Designing a minibinder against a TrmB N-terminal domain-containing protein

The target is a transcription regulator TrmB N-terminal domain-containing protein from a marine sediment metagenome.

Target sequence, possibly one domain of the protein: MNNNSEKTMLSEKELKASNALKRLGIPKMENIILLCLFEKEGLTAREIERTADLRQPEVSQSVNALKRKGWIKASSIRKDGKGRPYDRFHLAKSIEEIRADIKGMVQKEIETEKQDMNALYDMLGIET

Starting binder sequence: MTALEEFRRRRRASRRALRRFKRNPGDPDLRAEFLDALFELEEAFHALQYVVEHADEADEEEEQ

Structure prediction before any mutation:
Amino acid sequence: MNNNSEKTMLSEKELKASNALKRLGIPKMENIILLCLFEKEGLTAREIERTADLRQPEVSQSVNALKRKGWIKASSIRKDGKGRPYDRFHLAKSIEEIRADIKGMVQKEIETEKQDMNALYDMLGIET
Amino acid sequence: MTALEEFRRRRRASRRALRRFKRNPGDPDLRAEFLDALFELEEAFHALQYVVEHADEADEEEEQ
């Protein structure tokens, strides 16, 4: 496969998945990186930069955020000697599991606020 | 801005209006501002609830 195929790995199916995650509050760059890894796991940060057309700081920030969420993981392969290890990134969960994670977090936020709004209206003496 | 971001923004605005109201609860303008902020928050709350409940369905329709 040539480099253009890698940059255009976002299919209609992956675009639909990306839009669903975006609606549930996933930042755009994190969403793009997830889709890159869905299509081809084991990418390095440089390969992600090229595939997603993102700069190094944007990739670094988004990869760290995705790792903190537990949605991706890194594996490092170190050859003997002085070479710097290169991380290769992998999905730690399926895209469906990631959707469920963010949906559950947002649903919990909704439930908490429902209770808070009811209390605030009661404080104002407004019948619901 | 996503429905989640809009909801969080309006929640913060409602809490700012609440603090102003509590400092001067006899002021009818502050009471009205707080109530308005709650109405706007409720609108964003229902929009977020809809998005969460229909996220997969909307994506399938929209992408056709």
């Amino acid at each position: 496969m040539n480099n253009n195929s890698e940059k255009t790995m976002l299919s209609e199916k992956e675009l639909k998945a990306s839009n669903a995650l975006k609606r549930l509050g996933i930042p755009k760059m994190e969403n793009i990186i997830l889709l890159c890894l869905f299509e081809k796991e084991g990418l390095t940060a440089r390969e992600i930069e090229r595939t997603a057309d993102l700069r190094q700081p944007e990739v670094s920030q988004s990869v760290n955020a995705l790792k903190r969420k537990g949605w991706i993981k890194a594996s490092s392969i170190r050859k003997d000697g002085k070479g710097r290890p290169y991380d290769r990134f992998h999905l730690a969960k399926s895209i469906e599991e990631i959707r469920a994670d963010i949906k559950g977090m947002v649903q919990k936020e909704i439930e908490t606020e429902k209770q808070d709004m009811n209390a605030l209206y009661d404080m104002l003496g407004i019948e619901t | 801005m996503t429905a989640l971001e809009e909801f969080r923004r309006r929640r913060r605005a409602s809490r700012r209006a609440l603090r102003r109201f509590k400092r001067n609860p006899g002021d009818p303008d502050l009471r009205a501002e707080f109530l308005d902020a709650l109405f706007e928050l409720e609108e964003a709350f229902h929009a977020l609830q809809y998005v969460v409940e229909h996220a997969d369905e909307a994506d399938e329709e929209e992408e056709q």

The structures and the effects of all mutations described here are computed predictions, not measurements.

The first step combines p.Leu38Ile, in the binder's second helix, with p.Asp56Leu, in the loop that follows it. Computed binding drops sharply, and the starting design remains the current lead. Leu38 originally rests against the target's Leu120 and Tyr121, while Asp56 forms a salt bridge with the target's Arg99. Isoleucine branches closer to the backbone and may fit less well, and leucine cannot pair with a charge. The mutant cannot be placed reliably on the target, however, so its contacts are unknown and either mutation could be responsible.

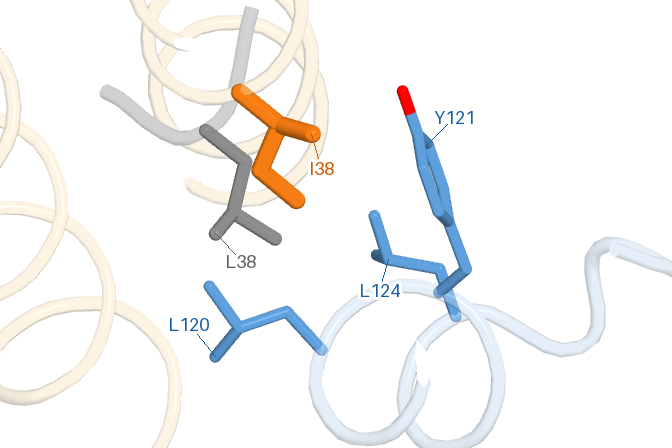
The p.Leu38Ile site, with the old side chain in gray, the new one in orange and the target's Leu120, Tyr121 and Leu124 in blue. Throughout, dashed lines are the polar contacts of just the one model drawn; some don't hold up in repeat predictions, and the text doesn't count them.

Next comes p.Phe45Arg, in the second helix. It is predicted to strengthen binding and becomes the current lead. Phenylalanine lies against the target's Ile110, Lys114 and Met117. Arginine keeps the first two contacts, although it brings a positive charge near that of Lys114. Nearby, the binder's Leu38 gains Met117, Leu41 gains Glu113 and Gln49 forms a hydrogen bond to Gln107, while Val52 loses Gln107 and Ile110. A flexible chain may let the helix settle better than a rigid ring does.

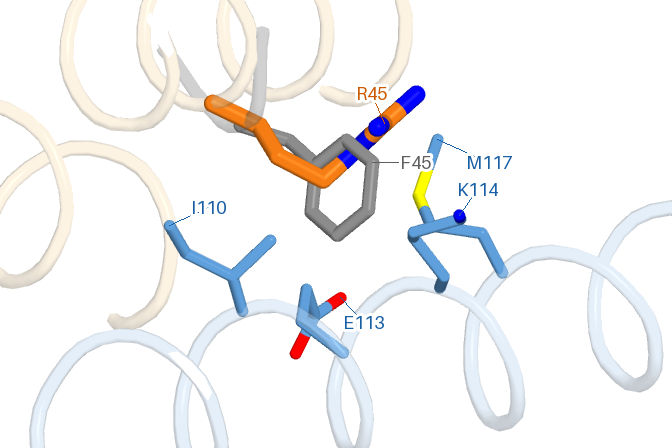
The p.Phe45Arg mutation beside the target's Ile110, Glu113, Lys114 and Met117.

The following step pairs p.Phe7Leu, in the first helix, with p.Ala55Pro, in the loop. Predicted affinity increases, and both mutations join Arg45 in the current lead. Phe7 sits against the target's Glu109 and Glu113, which the smaller leucine only grazes. Binder position 55 trades a contact with the target's Leu24 for a backbone hydrogen bond to Arg23, and its neighbors His54 and Glu57 make similar bonds. Arg45 also reaches the target's Glu113 and no longer crowds the charge of Lys114. Proline restricts the backbone and may hold the loop in a useful shape, but its contribution cannot be separated from that of Leu7.

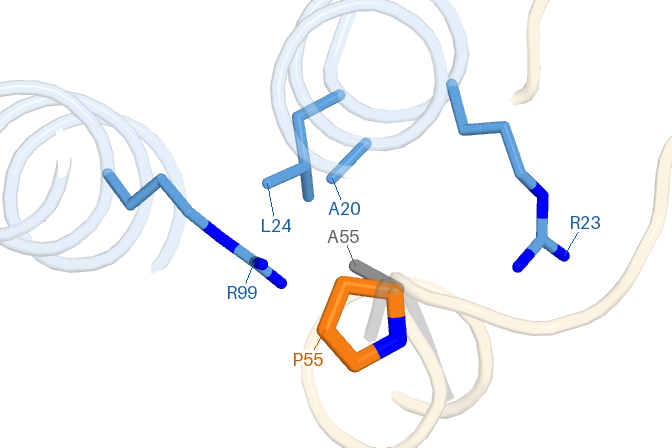
The p.Ala55Pro mutation with the target's Ala20, Arg23, Leu24 and Arg99.

With p.Phe34Leu, in the second helix, computed binding stays about the same, and the current lead is kept. The phenylalanine spans the target's Leu120 and Leu124, whereas leucine reaches only Leu124. The lost contact may matter little because the binder's Leu18 and Leu38 also cover Leu120.

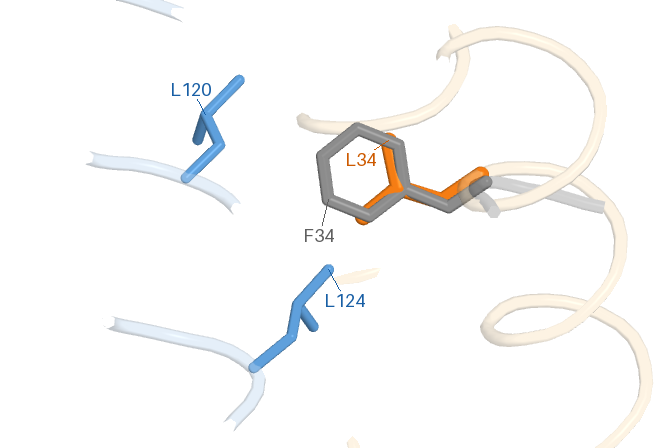
The p.Phe34Leu mutation next to the target's Leu120 and Leu124.

Another step introduces p.Gln49Glu in the second helix and p.Glu62Asp near the binder's C-terminus. The predicted effect is neutral, and neither is carried forward. Glutamate at 49 retains glutamine's contact with the target's Ile110 but loses its hydrogen bond to Gln107, which suggests that this bond is dispensable. At 62, neither acidic side chain has a lasting contact with the target.

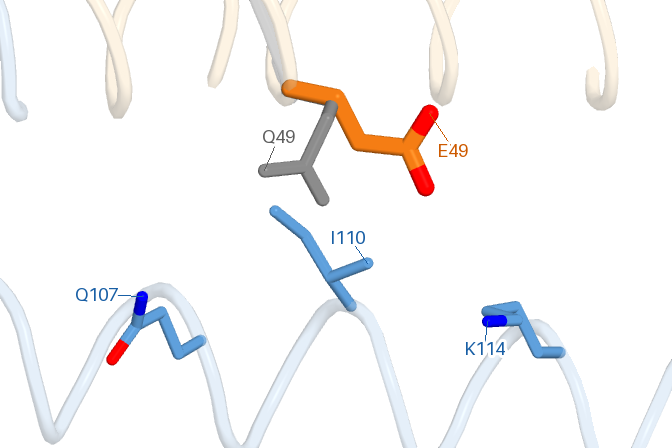
The p.Gln49Glu mutation among the target's Gln107, Ile110 and Lys114.

The loop mutation p.Asp59Glu leaves predicted affinity essentially unchanged, so Asp59 stays. In the current lead, the aspartate only brushes the target's Arg23. Glutamate, longer by one carbon, lies against that arginine and forms a salt bridge with it. The cost of ordering a mobile loop and displacing water from two charges may cancel what the pair offers.

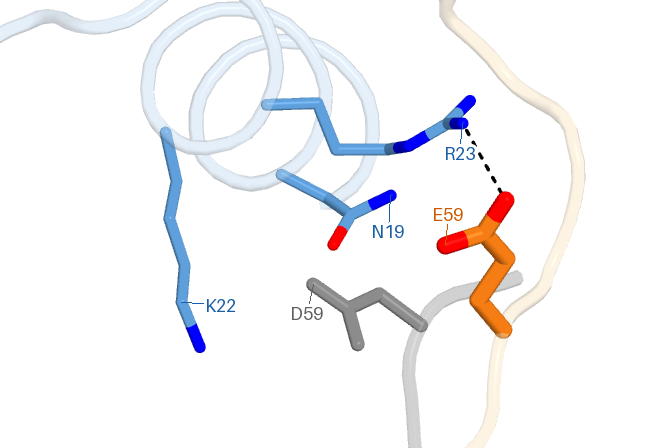
The p.Asp59Glu mutation with the target's Asn19, Lys22 and Arg23.

The next step makes p.Arg11Gln in the first helix and p.Arg31Phe in the second. Together they are expected to hurt binding, and both are set aside. Arg11 forms salt bridges with the target's Glu113 and Asp116, while neutral glutamine merely leans on Glu113. Arg31 donates a hydrogen bond to the backbone of the target's Leu124, which the phenyl ring cannot do, and Phe31 finds no stable partner. The binder's Phe21, Leu35 and Leu38 also lose contacts with Leu124, Ile126 and Leu120, respectively. Either arginine, or both, may help hold the surrounding hydrophobic surfaces together.

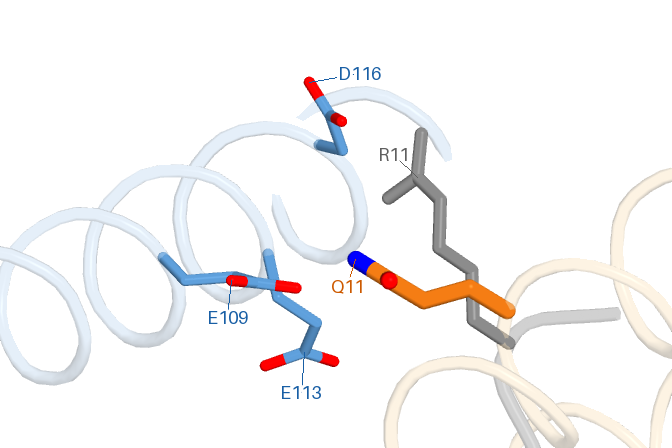
The p.Arg11Gln mutation facing the target's Glu109, Glu113 and Asp116.

Reversing a charge in the first helix with p.Lys22Glu makes no real difference to computed binding, and the current lead stands. The binder's lysine lies along the target's Met123, which the shorter glutamate scarcely reaches. Neither forms a salt bridge with the target, so this appears to be a peripheral contact that tolerates either charge.

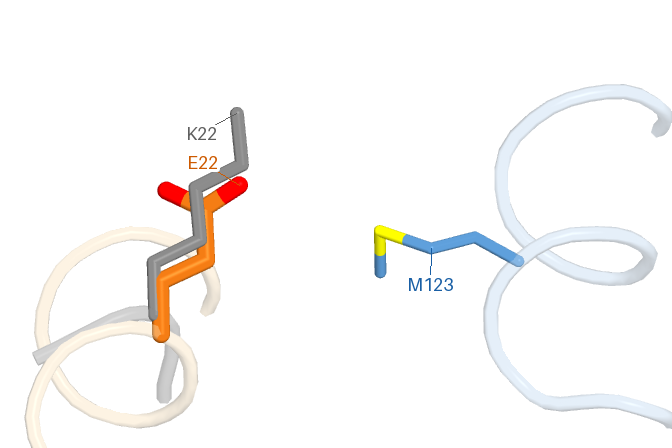
The p.Lys22Glu mutation near the target's Met123.

Two second-helix mutations follow, p.Leu41Asn and p.Leu48Met. The pair is predicted to weaken binding and is not kept. Asn41 retains leucine's contacts with the target's Glu113 and Met117 and adds a hydrogen bond to Glu113. Met48 likewise retains the target's Val106 and Ile110 and also reaches Leu24, as the binder's Pro55 now does. The added contacts do not explain the decline. Possibly asparagine, which is polar and a poor helix former, suits the site less well, or methionine fits less snugly than leucine.

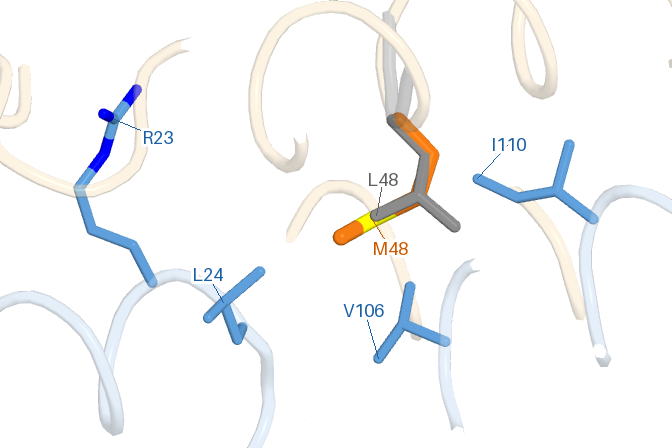
The p.Leu48Met mutation with the target's Arg23, Leu24, Val106 and Ile110.

The next step places aromatic residues in the second helix and the loop, through p.Arg45Trp and p.Pro55Phe. The predicted effect is strongly negative, so Arg45 and Pro55 remain. Tryptophan keeps arginine's contacts with the target's Ile110, Glu113 and Lys114, adding Met117 and a hydrogen bond to the Ile110 backbone. Phe55 lies against the target's Ala20, Leu24 and Arg99, and its backbone bonds to Arg99 instead of Arg23. The binder's Val51 and His54 also let go of Arg23, and Gln49 leaves Ile110. The rings seem to gain contacts by disturbing their neighbors, although the share due to each is unknown.

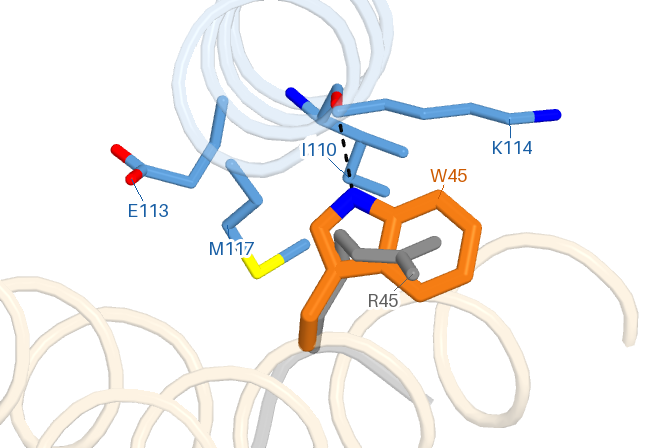
The p.Arg45Trp mutation against the target's Ile110, Glu113, Lys114 and Met117.

On its own, p.Arg45Glu is expected neither to help nor to hurt, and the current lead keeps its arginine. Glutamate still touches the target's Ile110 and Lys114, giving up Glu113 and forming a salt bridge with Lys114. Farther away, the binder's Leu4 loses the target's Gly25. Since opposite charges perform alike, what counts may be a flexible chain with a polar tip, suited to a site that has both an acid and a base beside it.

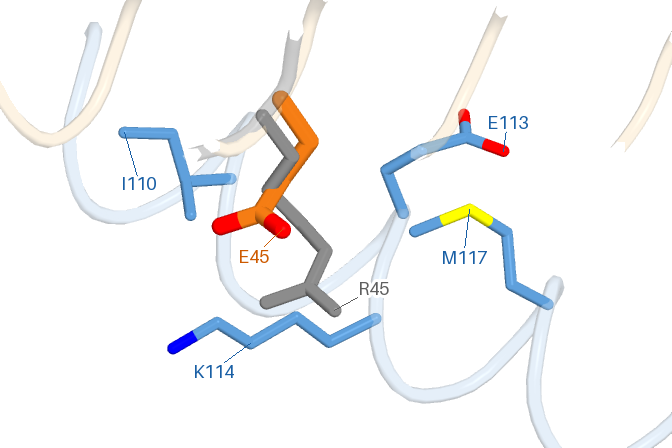
The p.Arg45Glu mutation amid the target's Ile110, Glu113, Lys114 and Met117.

Returning to the two second-helix leucines, the next step makes p.Leu41Tyr and p.Leu48Phe. Predicted affinity decreases steeply, and both are discarded. Tyr41 stays on the target's Met117 and replaces packing against Glu113 with a hydrogen bond. Phe48 adds the target's Leu24 to Val106 and Ile110. In the first helix, the binder's Leu4 loses Gly25 and Arg8 loses its salt bridge with Glu109. These losses suggest that one or both rings are too bulky and shift the binder.

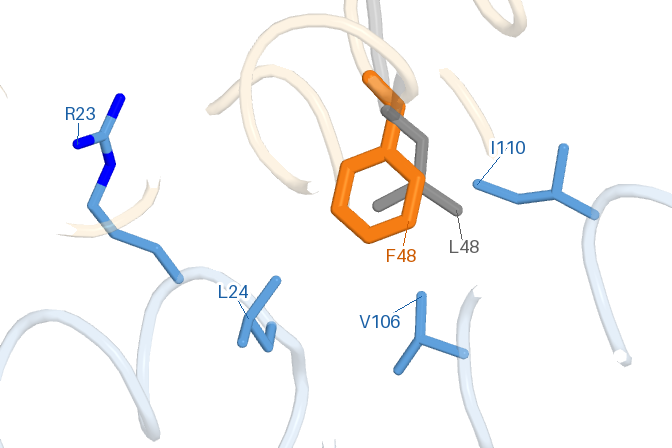
The p.Leu48Phe mutation with the target's Arg23, Leu24, Val106 and Ile110.

Another step joins p.Leu18Phe, in the first helix, to p.Leu48Ser, in the second. Computed binding goes down by a wide margin, leaving the current lead in place. Phe18 meets the same target residues as leucine, Leu120 and Met123, but the small, polar Ser48 loses Val106 and keeps only Ile110. The binder's Leu4 moves from Gly25 to Val106 and Glu109, while Arg31 loses its bond to Leu124 and Leu35 leaves Ile126. Poorer hydrophobic filling at 48 is a plausible cause, as is crowding by the ring at 18.

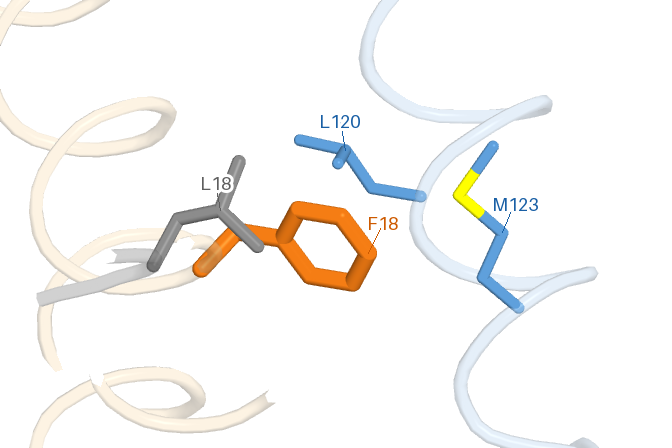
The p.Leu18Phe mutation beside the target's Leu120 and Met123.

With p.Arg45Phe, the starting residue returns to this second-helix position. It is predicted to weaken binding, so arginine is retained. The ring touches the target's Ile110, Glu113 and Lys114, as arginine does, and Met117 as well, so lost contacts do not account for the result. Phenylalanine has now trailed arginine in two backgrounds, while glutamate matches arginine. A reasonable inference is that a rigid, nonpolar ring sits poorly between the target's charged side chains.

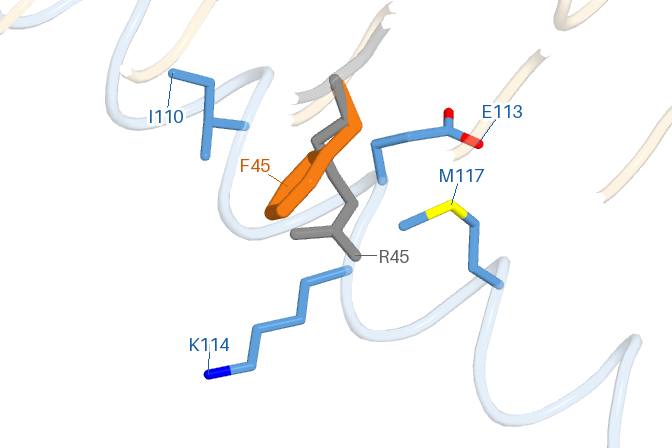
The p.Arg45Phe mutation among the target's Ile110, Glu113, Lys114 and Met117.

Near the binder's C-terminus, p.Glu63Ser has a negligible predicted effect and is not adopted. Although Glu63 touches the target's Lys16 in the starting design, it has no persistent contact in the current lead, and neither does serine. Removing the charge therefore appears to cost nothing at the interface.

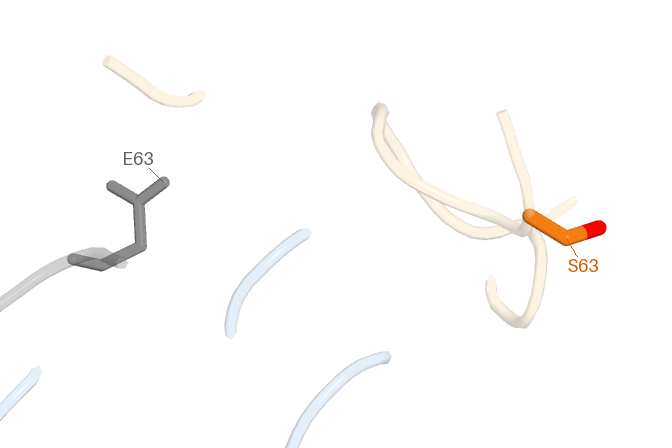
The p.Glu63Ser mutation, with the old binder overlaid on the new pose and no target residue near enough to show.

At the same position, p.Glu63Lys leaves computed binding about level, and glutamate stays. Lysine also fails to engage the target consistently. Negative, neutral and positive side chains all perform alike, as would be expected of a mobile tail in solvent.

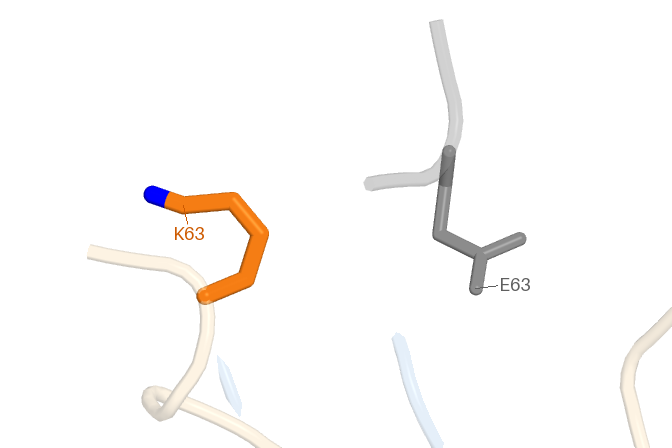
The p.Glu63Lys mutation, with the old binder overlaid on the new pose and no target residue within drawing range.

The best design overall carries p.Phe7Leu, p.Phe45Arg and p.Ala55Pro. Its interface is modelled with confidence, and its predicted binding is much stronger than that of the starting design.

Final binder sequence: MTALEELRRRRRASRRALRRFKRNPGDPDLRAEFLDALFELEEARHALQYVVEHPDEADEEEEQ

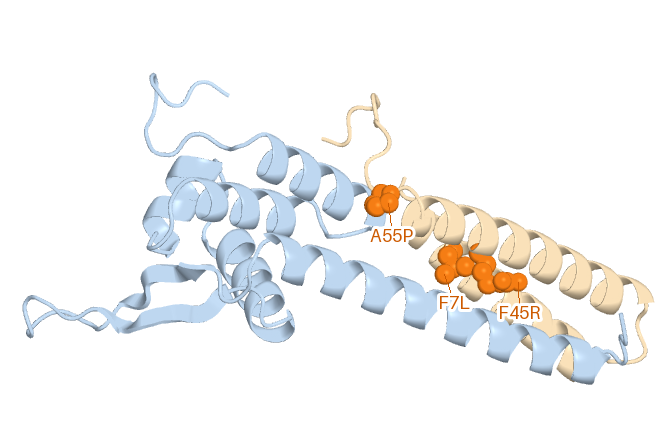
The final complex, with the target in pale blue, the binder in pale orange and the side chains that differ from the start as orange spheres.

The predictions favor a binder that covers the target's hydrophobic helical stripe, from Val106 and Ile110 through Met117 to Leu120, Tyr121, Met123 and Leu124, with medium-sized nonpolar side chains. The binder's leucines at 18, 38, 41 and 48 fill this role. Every variant replacing one of them lowers predicted affinity, though none changes a single residue alone. Position 34 accepts phenylalanine or leucine.

Along the stripe, the favored design sets binder arginines 8, 11 and 15 against the target's acidic Glu109, Glu113 and Asp116, and Arg31 against the backbone of Leu124. Position 45 does best with a flexible, charged residue, arginine or glutamate. Pro55, introduced together with Leu7, goes with a loop whose backbone bonds to the target's Arg23, while Asp56 pairs with Arg99. Binder positions 22, 49, 59, 62 and 63 tolerate the mutations tried. The predictions argue against an aromatic ring at 45 and against removing Arg11 and Arg31 together, and they counsel caution with bulkier or polar replacements for the interface leucines, even when these add contacts.